# A helical minibinder against an archaeal Fur family regulator

The target was an archaeal transcriptional regulator of the Fur family. Its site combined nonpolar side chains near the N-terminus, neighbouring lysines, exposed loop backbone and an acidic stretch later in the chain.

Target sequence: MKYTNQRIEILEFLKEFDGHPTVDDVYEGVRKKLTRISKATVYNNLRFLAEKGLIKDVNIKGVSRFEANLVPHHHIICIGCGRISDYESEELTDYSLKIAGDIEGFEVETTDTNFYGFCKECKED

The binder had 64 residues and met the target with two helices.

Starting sequence: NEEVFDFHLREIMRFNAEMRALARRFPGKDPEAYALVLRFHQRVHSRMVDRMIRTVKRLQRAEQ

Computed backbone of the complex, before any changes:
Amino acid sequence: MKYTNQRIEILEFLKEFDGHPTVDDVYEGVRKKLTRISKATVYNNLRFLAEKGLIKDVNIKGVSRFEANLVPHHHIICIGCGRISDYESEELTDYSLKIAGDIEGFEVETTDTNFYGFCKECKED
Amino acid sequence: NEEVFDFHLREIMRFNAEMRALARRFPGKDPEAYALVLRFHQRVHSRMVDRMIRTVKRLQRAEQ
């Protein structure tokens, strides 16, 4: 079995994808080159890559989304439509880690920030 | 090509473990240094993954 080819194609897809793909998104993205691959096999490869620390599994609103970026970063999540965007702020990350260092009896390894609200299209509901 | 993939994977996992251990040493004493360690970790990790992808694909092409 040539799992190596499947994992390489999935990793390449994740590094090129602009966004936070679900298992379905990854499957549709790699099936062009991996024509016989099943969605179950895609999921198993994603689990393998996440368990090995090569990618991140981000669960938002009960749905797992995957990304190749391992550094803590921030998300803007629309409650109305479910749209997810990245928010980049070195200042927010640095401040979060500073506060995390003061948490007694706890060793913080990473932080993430989720901003929940309504996008322009949804706020007029 | 499994051997090359496995070699790169092991090196990435070792690097990730070393960077996690380093990051644990800064949580309250120097937050700027901690943030730099995390950004360095991601940058090098990304390069290591890119190198793995390129190397395995190059070997696959050489089989033609």
């Amino acid at each position: 079995m040539k799992y190596t080819n499947q994992r390489i194609e999935i990793l390449e897809f994740l590094k090129e994808f602009d966004g936070h793909p679900t298992v379905d998104d990854v499957y549709e993205g790699v099936r062009k080159k991996l024509t016989r691959i099943s969605k179950a096999t895609v999921y198993n490869n994603l689990r393998f890559l996440a368990e090995k620390g090569l990618i991140k599994d981000v669960n938002i609103k009960g749905v797992s989304r995957f990304e190749a970026n391992l550094v803590p970063h921030h998300h803007i999540i629309c409650i109305g439509c479910g749209r997810i965007s990245d928010y980049e702020s070195e200042e927010l990350t640095d401040y979060s880690l500073k506060i995390a260092g003061d948490i007694e009896g706890f060793e913080v390894e990473t932080t993430d920030t989720n901003f929940y609200g309504f996008c322009k299209e949804c706020k007029e509901d | 090509n499994e051997e090359v993939f496995d070699f790169h994977l092991r090196e990435i996992m070792r690097f990730n473990a070393e960077m996690r251990a380093l990051a644990r040493r800064f949580p309250g004493k120097d937050p700027e240094a901690y943030a730099l360690v995390l950004r360095f970790h991601q940058r090098v990790h990304s390069r290591m993954v890119d190198r793995m992808i390129r190397t395995v694909k190059r070997l696959q092409r050489a089989e033609q």

All structures, and every gain, loss or preservation of binding, were computed rather than measured. Each mutant was compared with the parent sequence, the best design up to that point, and replaced it only if predicted to bind better.

## The target's N-terminal region

The binder with N1S was predicted to outbind the starting sequence. Its Asn1 had only grazed target Thr4, whereas Ser1 rested against target Met1. Farther away, the backbone of binder Ser46 gained a hydrogen bond to target Lys15, so the benefit may have been partly indirect. The mutation was carried forward.

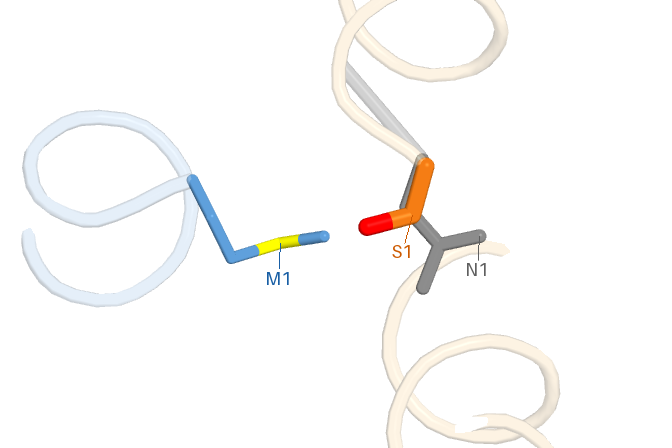
N1S beside target Met1, with the old side chain gray, the new one orange and the target blue. The close-ups each come from a single predicted structure, whose polar contacts are dashed; the description keeps to bonds found in a majority of the models.

With K57R in place, the modelled binder underperformed the parent sequence. On helix 2, arginine kept lysine's contact with target Ile8 and its salt bridges to Glu9 and Glu12, and remained near the like charge of Lys33. Although it added packing against Glu12, binder Val49 and the Ser46 backbone both lost hold of target Lys15, a possible source of the loss.

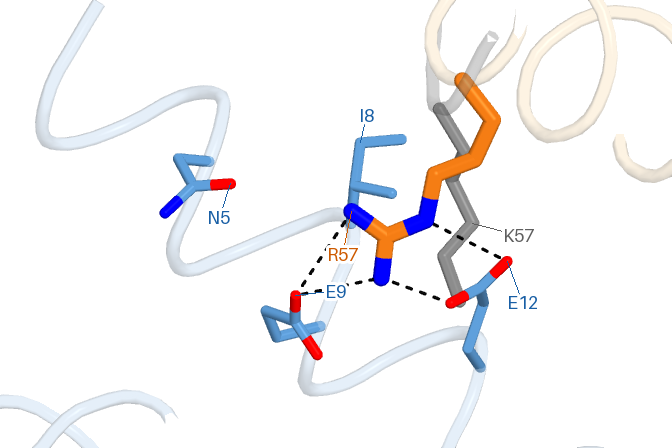
K57R with target Asn5, Ile8, Glu9 and Glu12, the old binder laid onto the new pose.

## Contacts along the two helices

Modelling L38V suggested unchanged binding. Leucine and valine both reached target Pro72 from helix 2, so the shorter nonpolar side chain apparently sufficed.

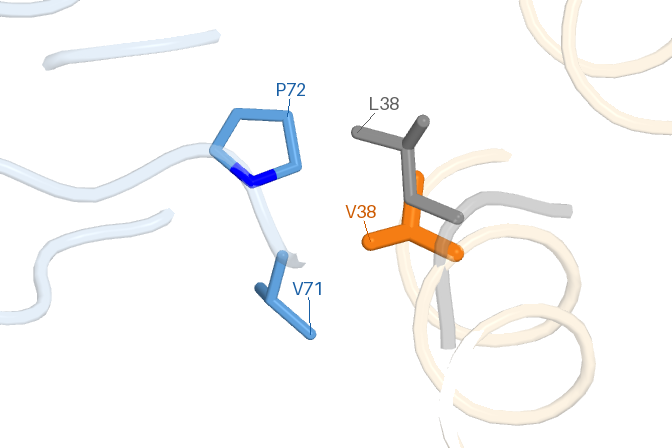
L38V beside target Val71 and Pro72.

After M13E, affinity was expected to stay put. On helix 1, methionine's packing against target Lys52 gave way to a salt bridge with the same lysine. Charges must shed water to pair, which may explain the even trade.

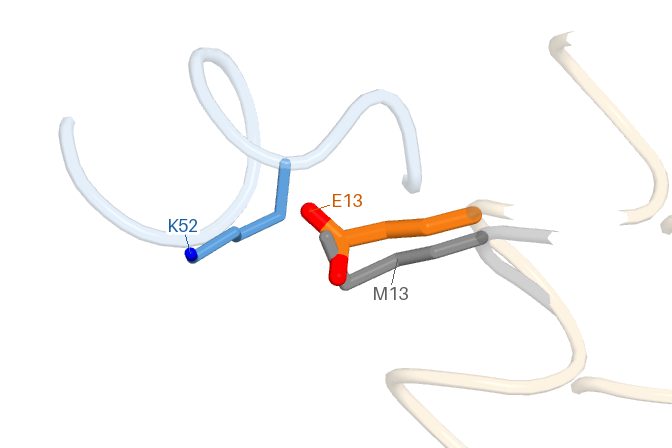
M13E beside target Lys52.

## The binder's chain ends

The E63I mutant was predicted to fall far below the parent sequence. Binder Glu63, at the end of helix 2, had scarcely touched target Met1, yet the mutant could not be placed reliably on the target. That faint contact did not explain so large a loss.

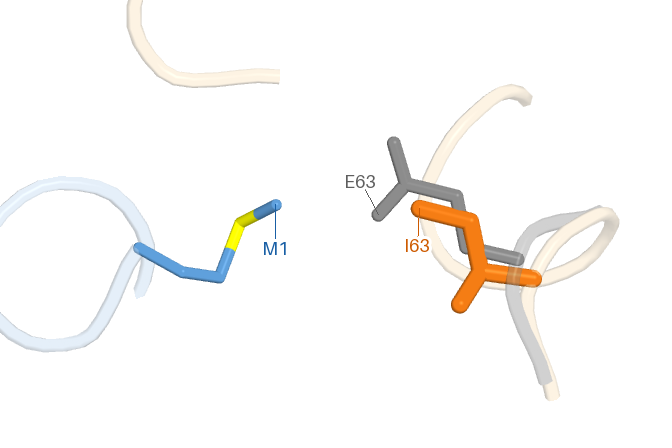
E63I near target Met1, with the mutant laid onto the earlier design's pose.

With S1Y, the binder appeared weaker in the predictions. Tyrosine lay against target Thr4 instead of Met1. Both asparagine and tyrosine had thus favored Thr4 and fared worse than serine, suggesting that a small residue beside Met1 fitted better.

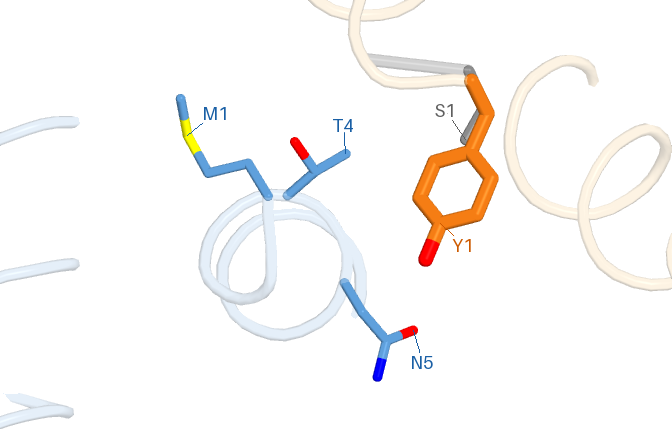
S1Y with target Met1, Thr4 and Asn5.

## The central face and its borders

Calculations on I12V pointed to unchanged binding. Valine preserved the contact from helix 1 to target Leu54, and binder Met52 now touched that leucine too, perhaps making up for the missing carbon.

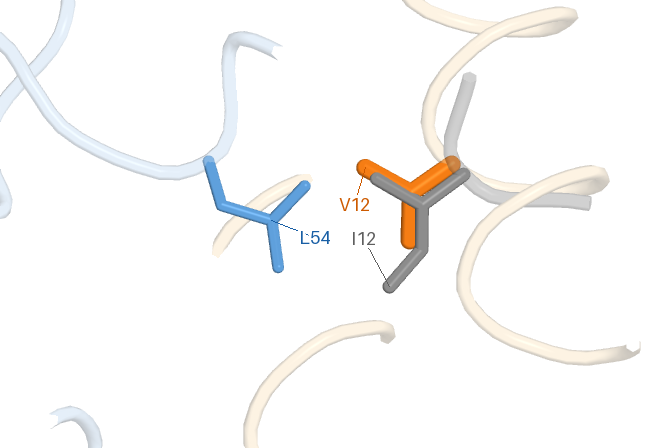
I12V beside target Leu54.

After E2A, A35Y and D50S together, affinity was expected to drop sharply, and no dependable pose emerged. In the parent sequence, Glu2 had brushed target Met1 and Thr4, Ala35 had lain against target Glu90, and Asp50 had formed a salt bridge with target Lys15. Losing that bridge or crowding Glu90 could have hurt, but no single mutation could be blamed.

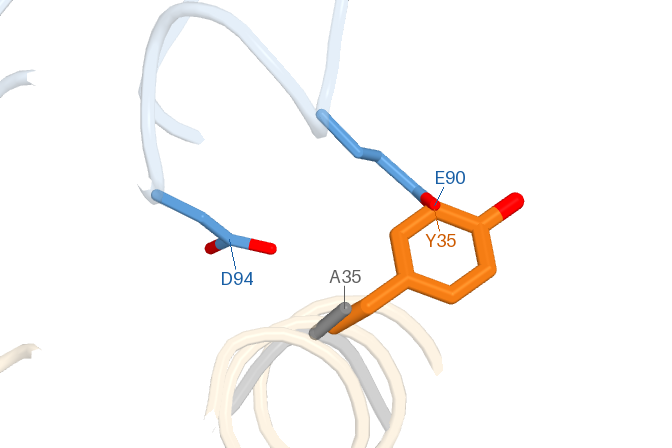
A35Y near target Glu90 and Asp94, with the mutant laid onto the earlier design's pose.

The binder with N16Y and D50W was predicted to underperform the parent sequence. Its Tyr16 made no lasting contact where Asn16 had hydrogen-bonded to the backbone of target Gly53. Its Trp50 leaned on target Glu12 and Lys15 but could not replace aspartate's salt bridge. Binder His45 moved its hydrogen bond from the backbone of target Leu54 to that of Gly53, while binder Ile12 lost Leu54 and the Ser46 backbone lost Lys15. New packing by binder Arg24 and Gln42 apparently did not compensate.

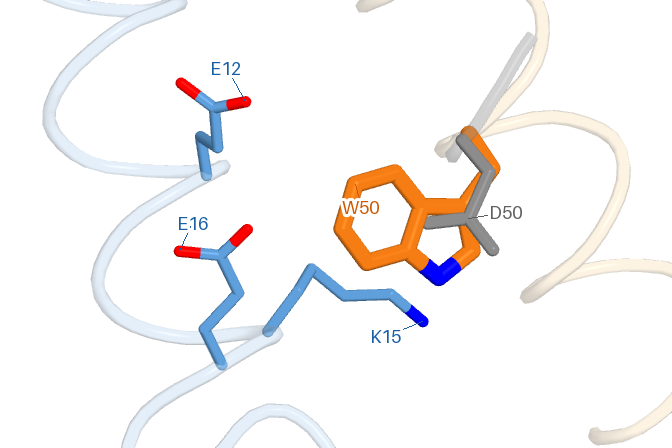
D50W with target Glu12, Lys15 and Glu16.

With R20E in place, the modelled binder matched the parent sequence. Arg20 on helix 1 had formed a salt bridge with target Glu109 in the starting design but barely reached it in this parent. Glutamate found no steady partner, so the charge reversal probably had little to disrupt.

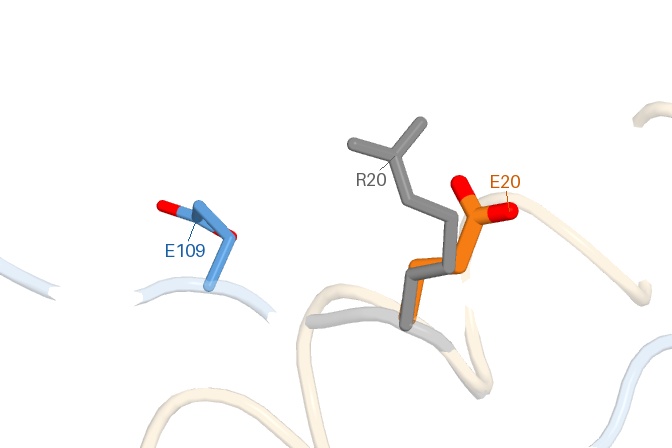
R20E near target Glu109.

Modelling H41N with M52W suggested far poorer binding, with no convincing placement on the target. Binder His41 had lacked a steady target contact, while Met52 had rested on target Ile8. A rigid indole may have been too bulky there, although an effect of H41N could not be excluded.

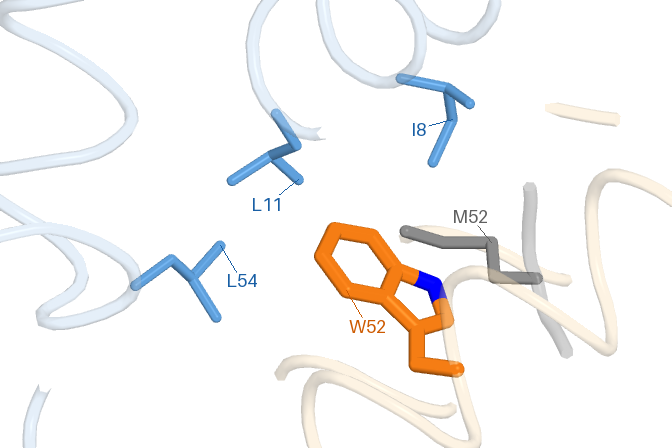
M52W with target Ile8, Leu11 and Leu54.

## The acidic stretch

After A35R and L38Q, affinity was expected to increase. On helix 2, Arg35 kept alanine's contact with target Glu90 and added salt bridges to Glu90 and Asp94. Binder Gln38 still lay against target Pro72, and binder Arg20 gained packing against target Glu109. A long cation meeting two carboxylates offered a plausible explanation, but neither mutation was tested alone. Both entered the parent sequence.

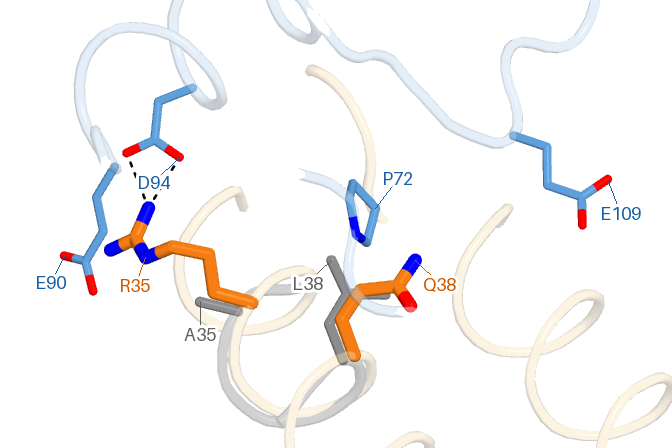
A35R and L38Q with target Pro72, Glu90, Asp94 and Glu109.

The binder with R24K and M52L was predicted to match this new parent. Its Lys24 kept arginine's packing against target Glu109 and added a salt bridge, but binder Arg20 lost both its packing and its bridge there, so one cation seemed to replace another. Leucine preserved methionine's contact with target Ile8.

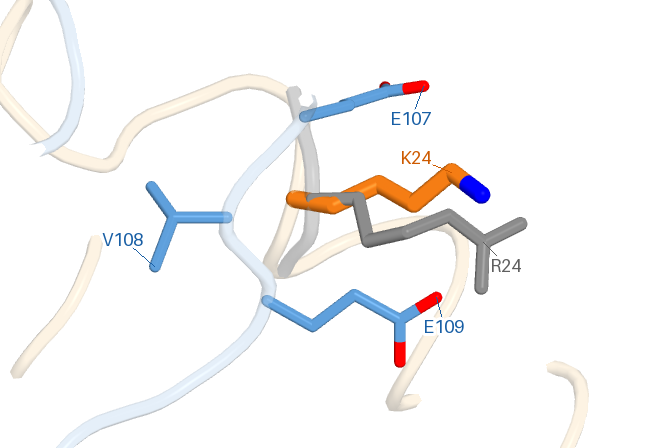
R24K with target Glu107, Val108 and Glu109.

## Helix 2 and the binder's loops

With Q60M in place, computed binding stayed level with the parent sequence. Near the end of helix 2, methionine settled against target Asn5, which glutamine had only skimmed, but the closer contact brought no evident benefit.

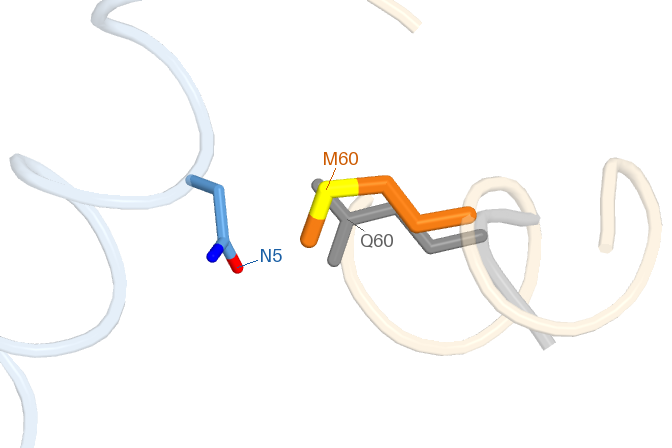
Q60M beside target Asn5.

Calculations on P27A, K57R and Q60M together suggested better binding, and all three were kept. In the loop between the helices, Pro27 had touched only target Leu97, whereas Ala27 also reached Val108 and Glu109. Binder Arg57 retained lysine's contacts and Met60 again met target Asn5, while binder Arg20 lost its bridge to Glu109 and Met52 left target Ile8. Singly, K57R had hurt an earlier parent and Q60M had been neutral. Removing proline may therefore have let the loop fit more closely, though P27A was never isolated.

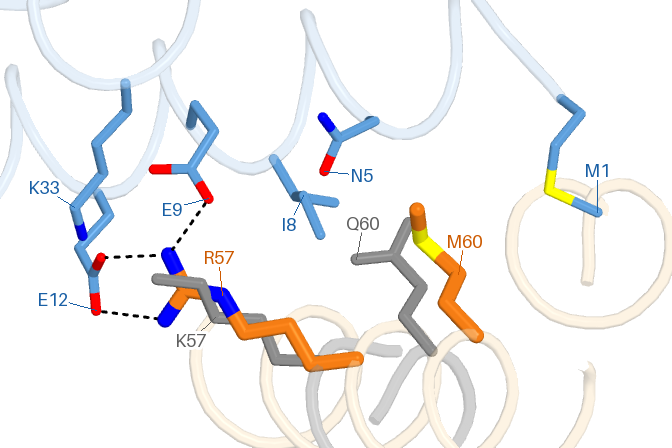
K57R and Q60M with target Met1, Asn5, Ile8, Glu9, Glu12 and Lys33.

After S1W, Y34V and I53F, predicted affinity fell steeply. Binder Trp1 lost serine's contact with target Met1. Binder Tyr34 had lain on target Leu97 and hydrogen-bonded to the Glu109 backbone, whereas valine, short and lacking a hydroxyl, merely grazed target Asp94. Binder Phe53 kept isoleucine's contacts with target Ile8, Leu11 and Glu12, but binder Phe5 parted from target Arg7 and Phe48. New polar contacts from binder Arg20, Arg24 and Gly28 apparently could not offset these losses, and each mutation's share remained unresolved.

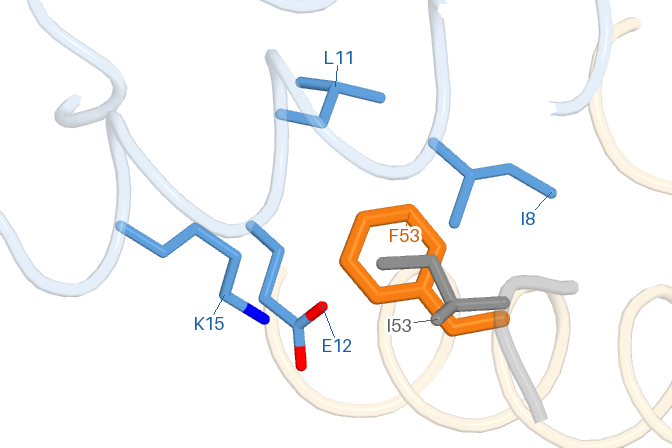
I53F with target Ile8, Leu11, Glu12 and Lys15.

## The whole interface

The best design carried N1S, P27A, A35R, L38Q, K57R and Q60M. It was predicted to bind far better than the starting sequence, with a confidently modelled interface.

Final sequence: SEEVFDFHLREIMRFNAEMRALARRFAGKDPEAYRLVQRFHQRVHSRMVDRMIRTVRRLMRAEQ

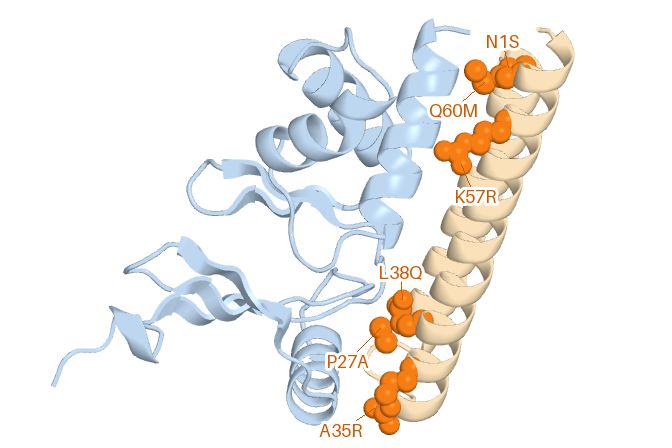
The final complex, with the target pale blue, the binder pale orange and side chains that differ from the start as orange spheres.

The predictions favored a nonpolar core in which binder Phe5, Leu9, Ile12, Val49, Ile53 and Val56 covered target Ile8, Leu11, Phe48 and Leu54. Binder Asn16, Tyr34, Gln42 and His45 supplied hydrogen bonds to the target's loop backbone. Complementary charges completed the fit: binder Asp50 faced target Lys15, and cations at binder positions 24, 35 and 57 faced the target's acidic pairs Glu107 and Glu109, Glu90 and Asp94, and Glu9 and Glu12, respectively.

Small residues were favored at binder position 1 and, less certainly, 27, while positions 12, 13, 20, 38 and 60 tolerated the substitutions tried. The predictions argued against tyrosine at position 1, isoleucine at 63 and K57R on its own. On the weaker evidence of combined mutations, they also discouraged replacing Asn16, Tyr34 or Asp50, or placing aromatic bulk at binder positions 35, 52 and 53.